# Side-chain swaps in a minibinder against a bacterial protein tyrosine phosphatase

Target, a bacterial protein tyrosine phosphatase: MSYRNILFICHANTSRSIIAEALLKKMIAERALHDHLSVESGGIAAYARDGALVSMDARLVLRDEGIHIAPESVSTDLKRNRHMVADADLILAMTQEQVRMIRDAFPEADGKAVFTLKEFAGGQGDIEDPAGRDEDFFAACRDEIKRCLEQAIERLAPR

Starting binder, 90 residues: MLDEAKKYLEENFSILEILLILQEAIYYLERGPEFRGRVIRKLVRYLGPDIDDPEEKEELKEKLEEFIDKSKGKGELIREAFDYYFEKMQ

Computed backbone of the complex, before any changes:
Amino acid sequence: MSYRNILFICHANTSRSIIAEALLKKMIAERALHDHLSVESGGIAAYARDGALVSMDARLVLRDEGIHIAPESVSTDLKRNRHMVADADLILAMTQEQVRMIRDAFPEADGKAVFTLKEFAGGQGDIEDPAGRDEDFFAACRDEIKRCLEQAIERLAPR
Amino acid sequence: MLDEAKKYLEENFSILEILLILQEAIYYLERGPEFRGRVIRKLVRYLGPDIDDPEEKEELKEKLEEFIDKSKGKGELIREAFDYYFEKMQ
């Protein structure tokens, strides 16, 4: 089965899912896959909101990868943007809790492919929330997401 | 609202930079004084990556240190300032 519309989710959409979206978009551009794949991200927690600024820590770890998030970039609350869930072909969460949350609260996800990013990449476990942790933890989180995406892109590329 | 802080920020930074500085000031106030160095380092890394002149970079650091130190005990005002500039950006 071929996936086209990829949606990354995390709790707030200010760090983990932003990092994943940005890294995959860069990989898509490097491989000229933009006609085949589109990528978005959103937050699923009760406290998620539209319009929160992307965290400084996420901005810094992405800049180290050559990715420059616009200063005014903001989060998206999936509870207020259910069309993004409805339009997705593949939903990639950071944790199993988030998989359960989208299944429980979003009928738009019924029958869709929903995995953690680590599962989709052929592994197990969760990508731990880096919020409140130091610079090295955020860099390790980015590196873990990047490794997962390097495996995942092989499943997302046509053929 | 700290009118002096607003004037200082607007004399030294763009609206977008002000939002990021206020975001980090809120982080600092929530975490406590042991995070001062980390907050300043993040801000200098983000705002000054293209500054080659060491004196100019030190001036940026001093401006940021001054603002962060003056924010101590002023969390409600810092959050109000954030909301003000976020609305201006819209």

The site centred on a target helix bearing hydrophobic Met56 and Leu60 among charged Asp57, Arg59, Arg63 and Asp64. Target loops supplied Leu53, His68 and Pro71, and the stretch from Gly132 to Glu135 formed another edge. The binder faced this surface with helices 2, 3 and 5 and nearby loops.

All structures were computer models, and effects on binding were predicted from them rather than measured. Each mutant was built from and compared with the reference, the best design up to that point.

## Leu16Ile/Glu24Arg

Leu16Ile/Glu24Arg greatly reduced predicted binding. In the starting binder, loop residue Leu16 rested on target Pro71, and Glu24 of helix 2 lay against target Met56. The mutant could not be placed reliably on the target, and the effects of altered branching and reversed charge could not be separated.

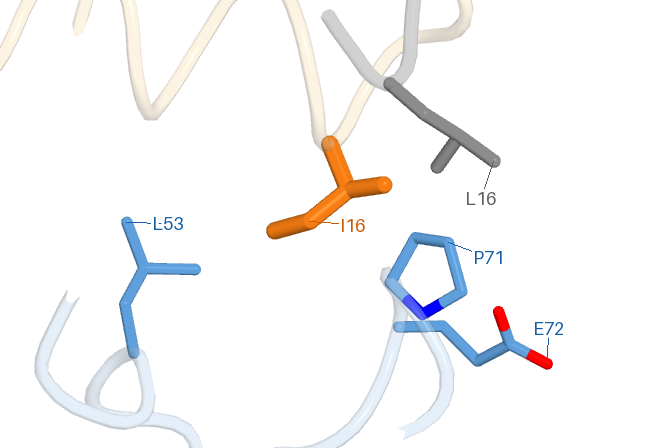
Leu16Ile near target Leu53, Pro71 and Glu72, with the old side chain gray, the new one orange and target residues blue. Here and below, any dashes link polar atoms that lie close in one sampled model; the discussion ignores those that don't recur across predictions.

## Leu20Ile/Arg45Trp

The Leu20Ile/Arg45Trp mutant was expected to be a much weaker binder. Leu20 of helix 2 had contacted target Met56 and Arg59, while Arg45 of helix 3 lay along target Leu60 and paired with Asp64. No dependable binding mode emerged. Tryptophan cannot form that salt bridge, and β-branched isoleucine suits helices less well than leucine, so either swap may have contributed.

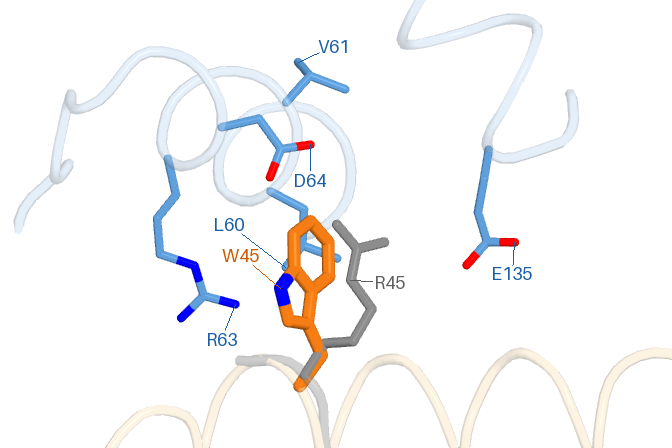
Arg45Trp, overlaid on the reference pose, with target Leu60, Val61, Arg63, Asp64 and Glu135.

## Leu20Arg/Tyr46Phe

With Leu20Arg/Tyr46Phe, predicted binding fell sharply. Binder Leu20 and Tyr46 had both covered target Met56 and Arg59, with the tyrosine also reaching Leu60. The mutant's placement was uncertain. A positive charge beside target Met56 and Arg59 was a plausible cause, although the missing tyrosine hydroxyl could also have mattered.

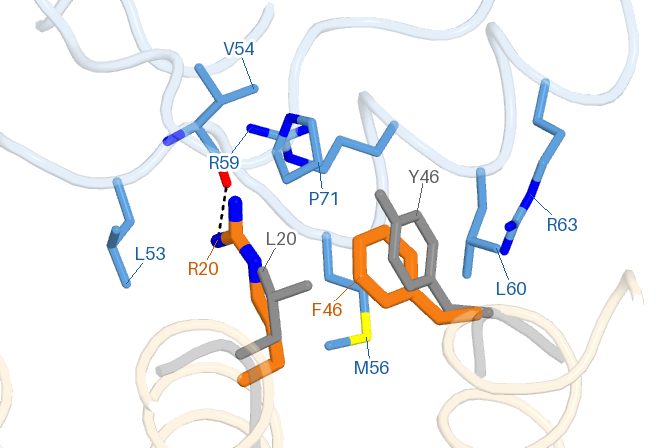
Tyr46Phe and Leu20Arg with target Leu53, Met56, Arg59, Leu60 and Arg63.

## Leu16Ile/Arg38Lys

Leu16Ile/Arg38Lys left predicted binding essentially unchanged. Binder Ile16 kept target Pro71 and added Leu53, and Lys38 formed a salt bridge with target Asp134, which arginine had simply leaned against. Helix 5 meanwhile lost contact with target Val74 and Glu72, perhaps offsetting these gains. The tolerance of Ile16 implicated Glu24Arg in the first mutant. The starting design remained the reference.

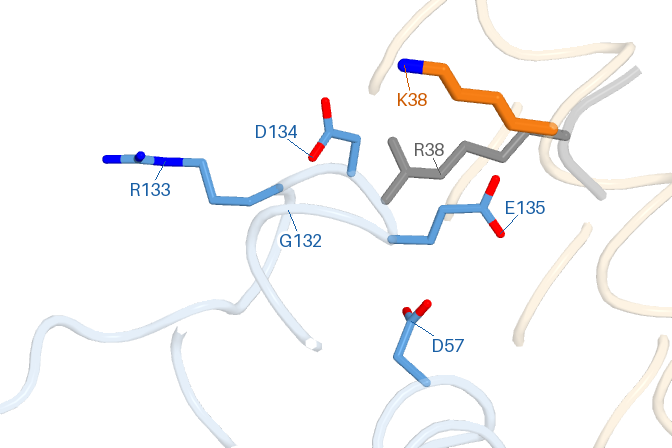
Arg38Lys with target Asp57 and Gly132 to Glu135.

## Pro49Glu/Phe86Met

Pro49Glu/Phe86Met improved predicted binding and became the reference. In a binder loop, Pro49 had only grazed target Arg63, whereas glutamate lay against it and formed a salt bridge. On helix 5, Phe86 had covered target Gly51 and Val74, but methionine merely brushed Gly51 and Leu53. The new charge pair seemed the likelier benefit, though neither swap was tested alone.

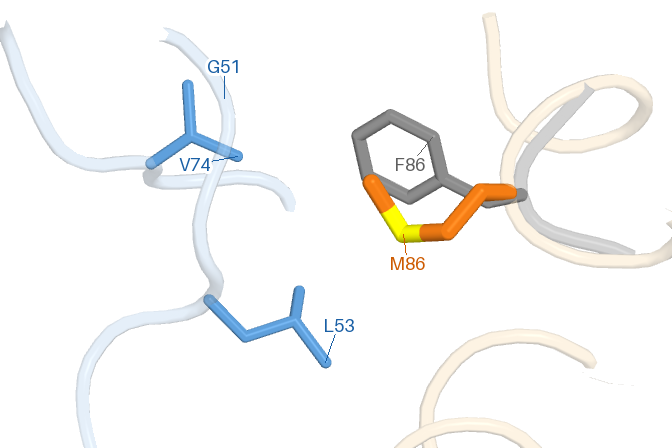
Phe86Met with target Gly51, Leu53 and Val74.

## Arg31Asn/Glu49Asp

Arg31Asn/Glu49Asp was expected to be a stronger binder, and both swaps were carried forward. Binder position 31 lost its faint contact with target Gly132, and the shorter Asp49 gave up the salt bridge to target Arg63. Elsewhere, binder Leu16 gained contact with target Arg59. These changes did not readily explain the improvement.

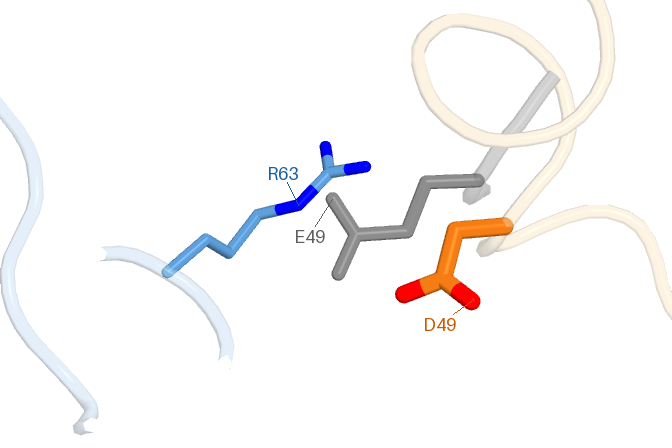
Glu49Asp beside target Arg63.

## Leu20Gln/Glu24Met

Leu20Gln/Glu24Met caused a large drop in predicted binding. Binder Gln20 retained target Met56 and hydrogen-bonded to the Pro71 backbone, but lost leucine's contact with Leu53. Met24 met target Met56 as glutamate had, while binder Lys42 lost touch with it. Placing a polar amide in a hydrophobic patch may have cost more than the hydrogen bond returned, though Met24 could have shared the blame.

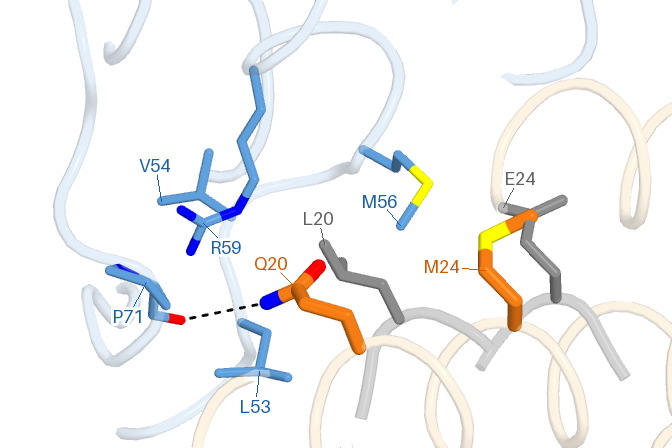
Leu20Gln and Glu24Met with target Leu53, Met56, Arg59 and Pro71.

## Arg36Glu/Asp49Glu

For Arg36Glu/Asp49Glu, predicted binding was reduced. Binder position 36, on helix 3, had no lasting target contact with either side chain. Glu49 restored the salt bridge to target Arg63, but the binder's Tyr46 backbone lost its hydrogen bond to that arginine, and Lys42 parted from target Met56. The charge pair may have come at the expense of neighbouring contacts.

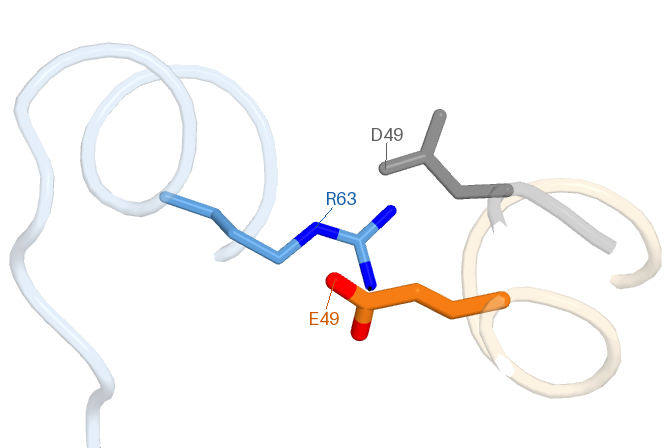
Asp49Glu beside target Arg63.

## Leu19Pro/Arg45Lys

Leu19Pro/Arg45Lys improved predicted binding and was adopted as the reference. Binder Lys45 preserved arginine's packing against target Leu60 and its salt bridge with Asp64, but not its backbone hydrogen bond to Arg63, which now paired with binder Asp49. Pro19 surrendered most of leucine's contact with target Leu53. Proline is often tolerated near the start of a helix and might have stiffened helix 2, but the credit could not be divided.

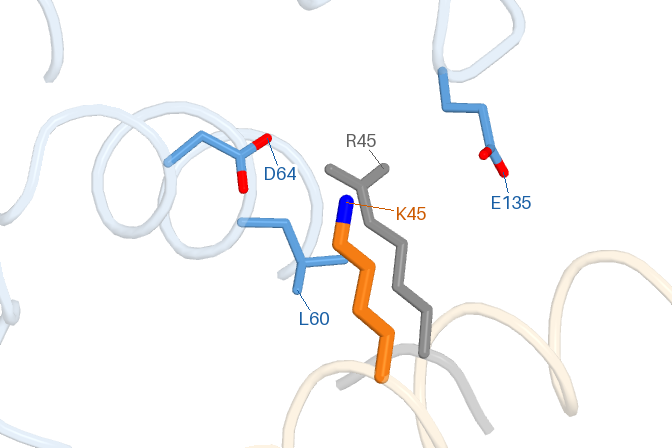
Arg45Lys with target Leu60, Asp64 and Glu135.

## Leu20Tyr/Tyr46Trp

Leu20Tyr/Tyr46Trp was expected to be a weaker binder. Binder Tyr20 spread beyond target Met56 and Arg59 to Leu53 and Pro71, hydrogen-bonding to Arg59 and the Pro71 backbone. However, Trp46 lost tyrosine's packing against target Arg63, and binder Lys45 lost its salt bridge to target Asp64. The larger rings may have disturbed the fit despite the added contacts.

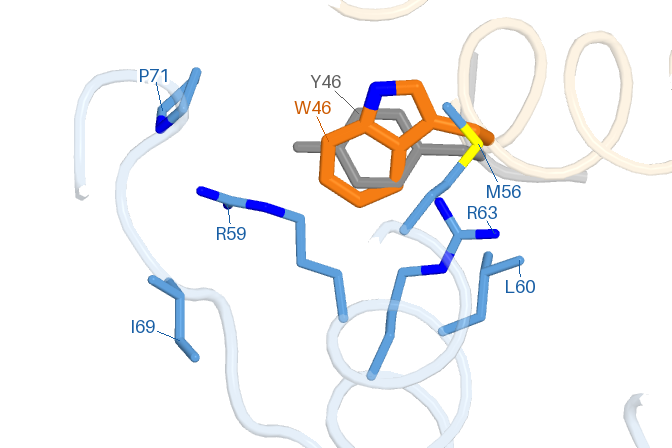
Tyr46Trp with target Met56, Arg59, Leu60 and Arg63.

## Tyr8Phe/Arg36Glu

After Tyr8Phe/Arg36Glu, predicted binding was about the same, and the reference was kept. Neither binder position, on helices 1 and 3, engaged the target steadily before or after. This hinted that Asp49Glu had caused the earlier loss with Arg36Glu, although the reference had since changed.

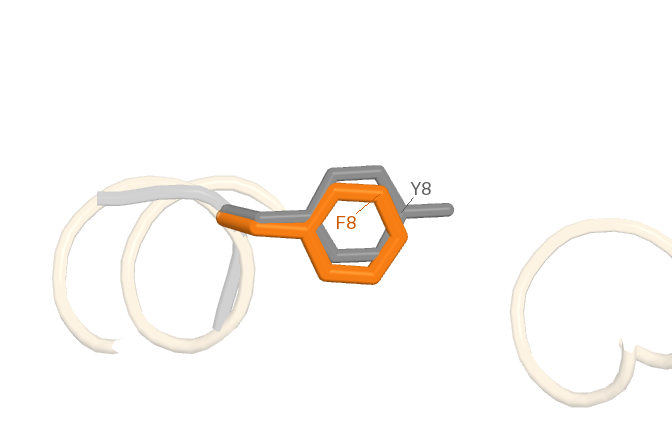
Tyr8Phe, with no target residue near enough to draw.

## Arg38Ala/Gln90Glu

Arg38Ala/Gln90Glu strongly reduced predicted binding. Binder Arg38 had skimmed target Gly132 and Arg133, and terminal Gln90 had skimmed Val74; neither replacement held a contact. Binder Lys45 also switched partners from target Asp64 to Glu135. Removing a positive charge near the target's acidic edge might have prompted that shift, but the light contacts lost hardly accounted for so large an effect.

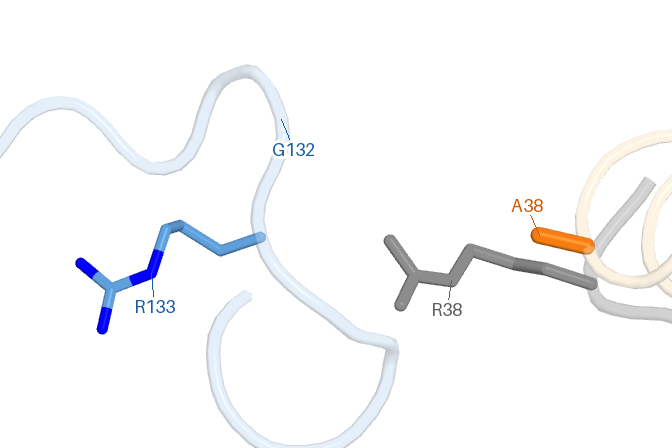
Arg38Ala with target Gly132 and Arg133.

## Leu20Arg/Tyr27Phe/Arg38Glu/Tyr46His

The Leu20Arg/Tyr27Phe/Arg38Glu/Tyr46His mutant was predicted to bind far more weakly. Binder Leu20 and Tyr46 had covered target Met56 and Arg59, while Tyr27 and Arg38 lightly touched Gly132. No trustworthy complex was obtained. Polar groups at the hydrophobic centre and an acid near target Asp134 were both plausible liabilities.

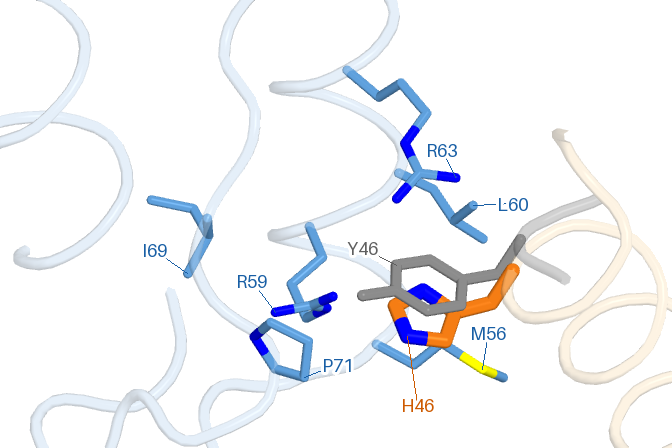
Tyr46His with target Met56, Arg59, Leu60 and Arg63.

## Asn12Tyr/Leu16Glu/Tyr27Glu/Asp49Glu

With Asn12Tyr/Leu16Glu/Tyr27Glu/Asp49Glu, predicted binding improved, and all four swaps entered the reference. Binder Glu49 kept the salt bridge to target Arg63 and, being longer than aspartate, also hydrogen-bonded to His68. The binder's Lys45 backbone gained a hydrogen bond to target Arg63.

Binder Glu16 rested on target Pro71 as leucine had, and position 12 stayed out of contact. Glu27 exchanged a faint touch on target Gly132 for a potentially repulsive approach to Asp57. The new hydrogen bonds may have outweighed this, but no swap was isolated.

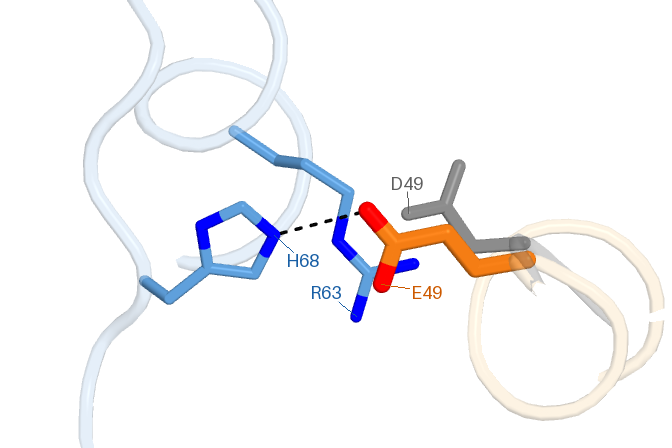
Asp49Glu with target Arg63 and His68.

## Lys7Glu/Pro19Val/Lys45Arg/Phe82His

Lys7Glu/Pro19Val/Lys45Arg/Phe82His greatly reduced predicted binding. Binder position 7 remained out of contact, Val19 sat more firmly on target Leu53 than proline had, and His82, like phenylalanine, only grazed it. Arg45 kept target Leu60 and Asp64 but lost the backbone hydrogen bond to Arg63, and binder Glu49 released target His68. These modest changes left the size of the loss unexplained.

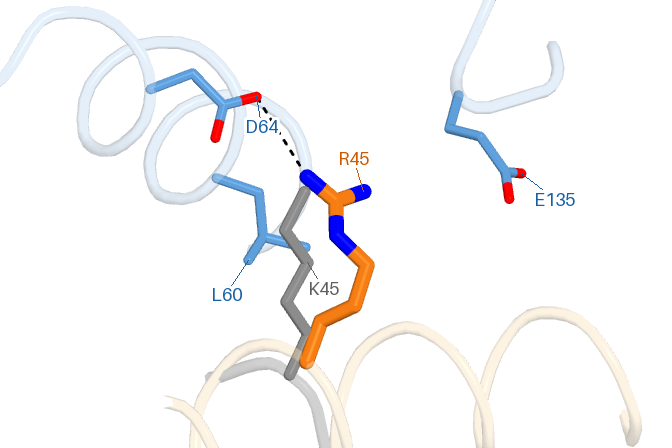
Lys45Arg with target Leu60, Asp64 and Glu135.

## Lys42Ser/Tyr46Gln

Lys42Ser/Tyr46Gln was expected to be a far weaker binder. Binder Lys42 had laid its aliphatic stem across target Met56 and Leu60 while pairing with Asp57, and Tyr46 had spanned target Met56, Arg59, Leu60 and Arg63. The mutant had no convincing docked arrangement, probably because the smaller polar residues removed much of the surface that helix 3 presented.

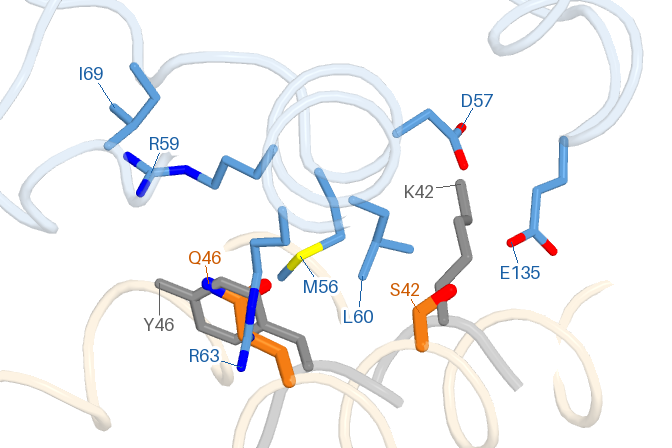
Tyr46Gln and Lys42Ser with target Met56, Asp57, Arg59, Leu60 and Arg63.

## Leu2Asp/Glu17Phe

Leu2Asp/Glu17Phe made no appreciable difference to predicted binding and was not retained. Neither original binder residue had a steady target contact, nor did Asp2. Phe17 reached target Pro71, while binder Arg38 lost a hydrogen bond to the target Gly132 backbone, possibly an even trade.

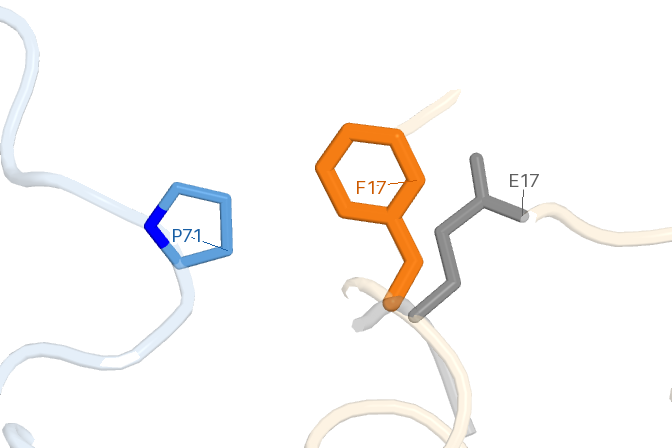
Glu17Phe beside target Pro71.

## The final design and the target's preferences

The best design overall: MLDEAKKYLEEYFSIEEIPLILQEAIEYLENGPEFRGRVIRKLVKYLGEDIDDPEEKEELKEKLEEFIDKSKGKGELIREAFDYYMEKMQ

It carried Asn12Tyr/Leu16Glu/Leu19Pro/Tyr27Glu/Arg31Asn/Arg45Lys/Pro49Glu/Phe86Met. Its interface was modelled with confidence, and its predicted binding was greatly improved over the start.

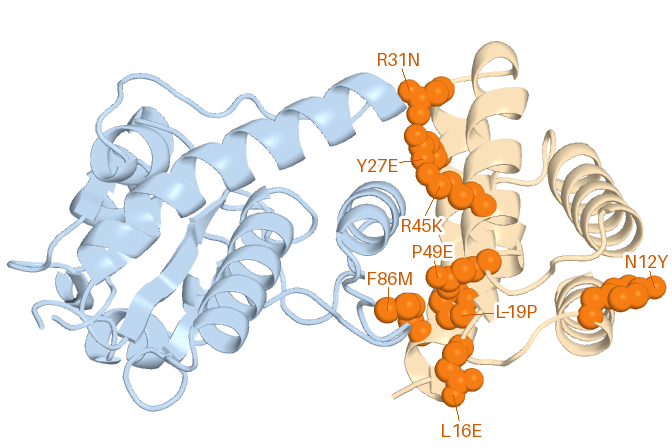
The final complex, with the target pale blue, the binder pale orange and side chains differing from the start as orange spheres.

The predictions favored a closely fitted cover over target Met56 and Leu60, formed by binder Leu20, Tyr46 and the stem of Lys42, with Glu24 alongside. Binder Gln23 and Met86 extended it to target Leu53. Position 16, on target Pro71, accepted leucine, isoleucine or glutamate.

Around this centre they favored complementary charges: binder Lys42, Lys45 and Arg41 opposite target Asp57, Asp64 and Glu135, respectively. They also favored a basic residue at binder position 38 near the target's Gly132 loop, and an acid at 49 facing target Arg63, with the preferred length apparently depending on context.

Because swaps came in groups, the liabilities were inferred. The predictions argued against replacing binder Leu20 with polar, β-branched or bulky residues, replacing Glu24 or Tyr46, and removing the positive charge at 38, 42 or 45.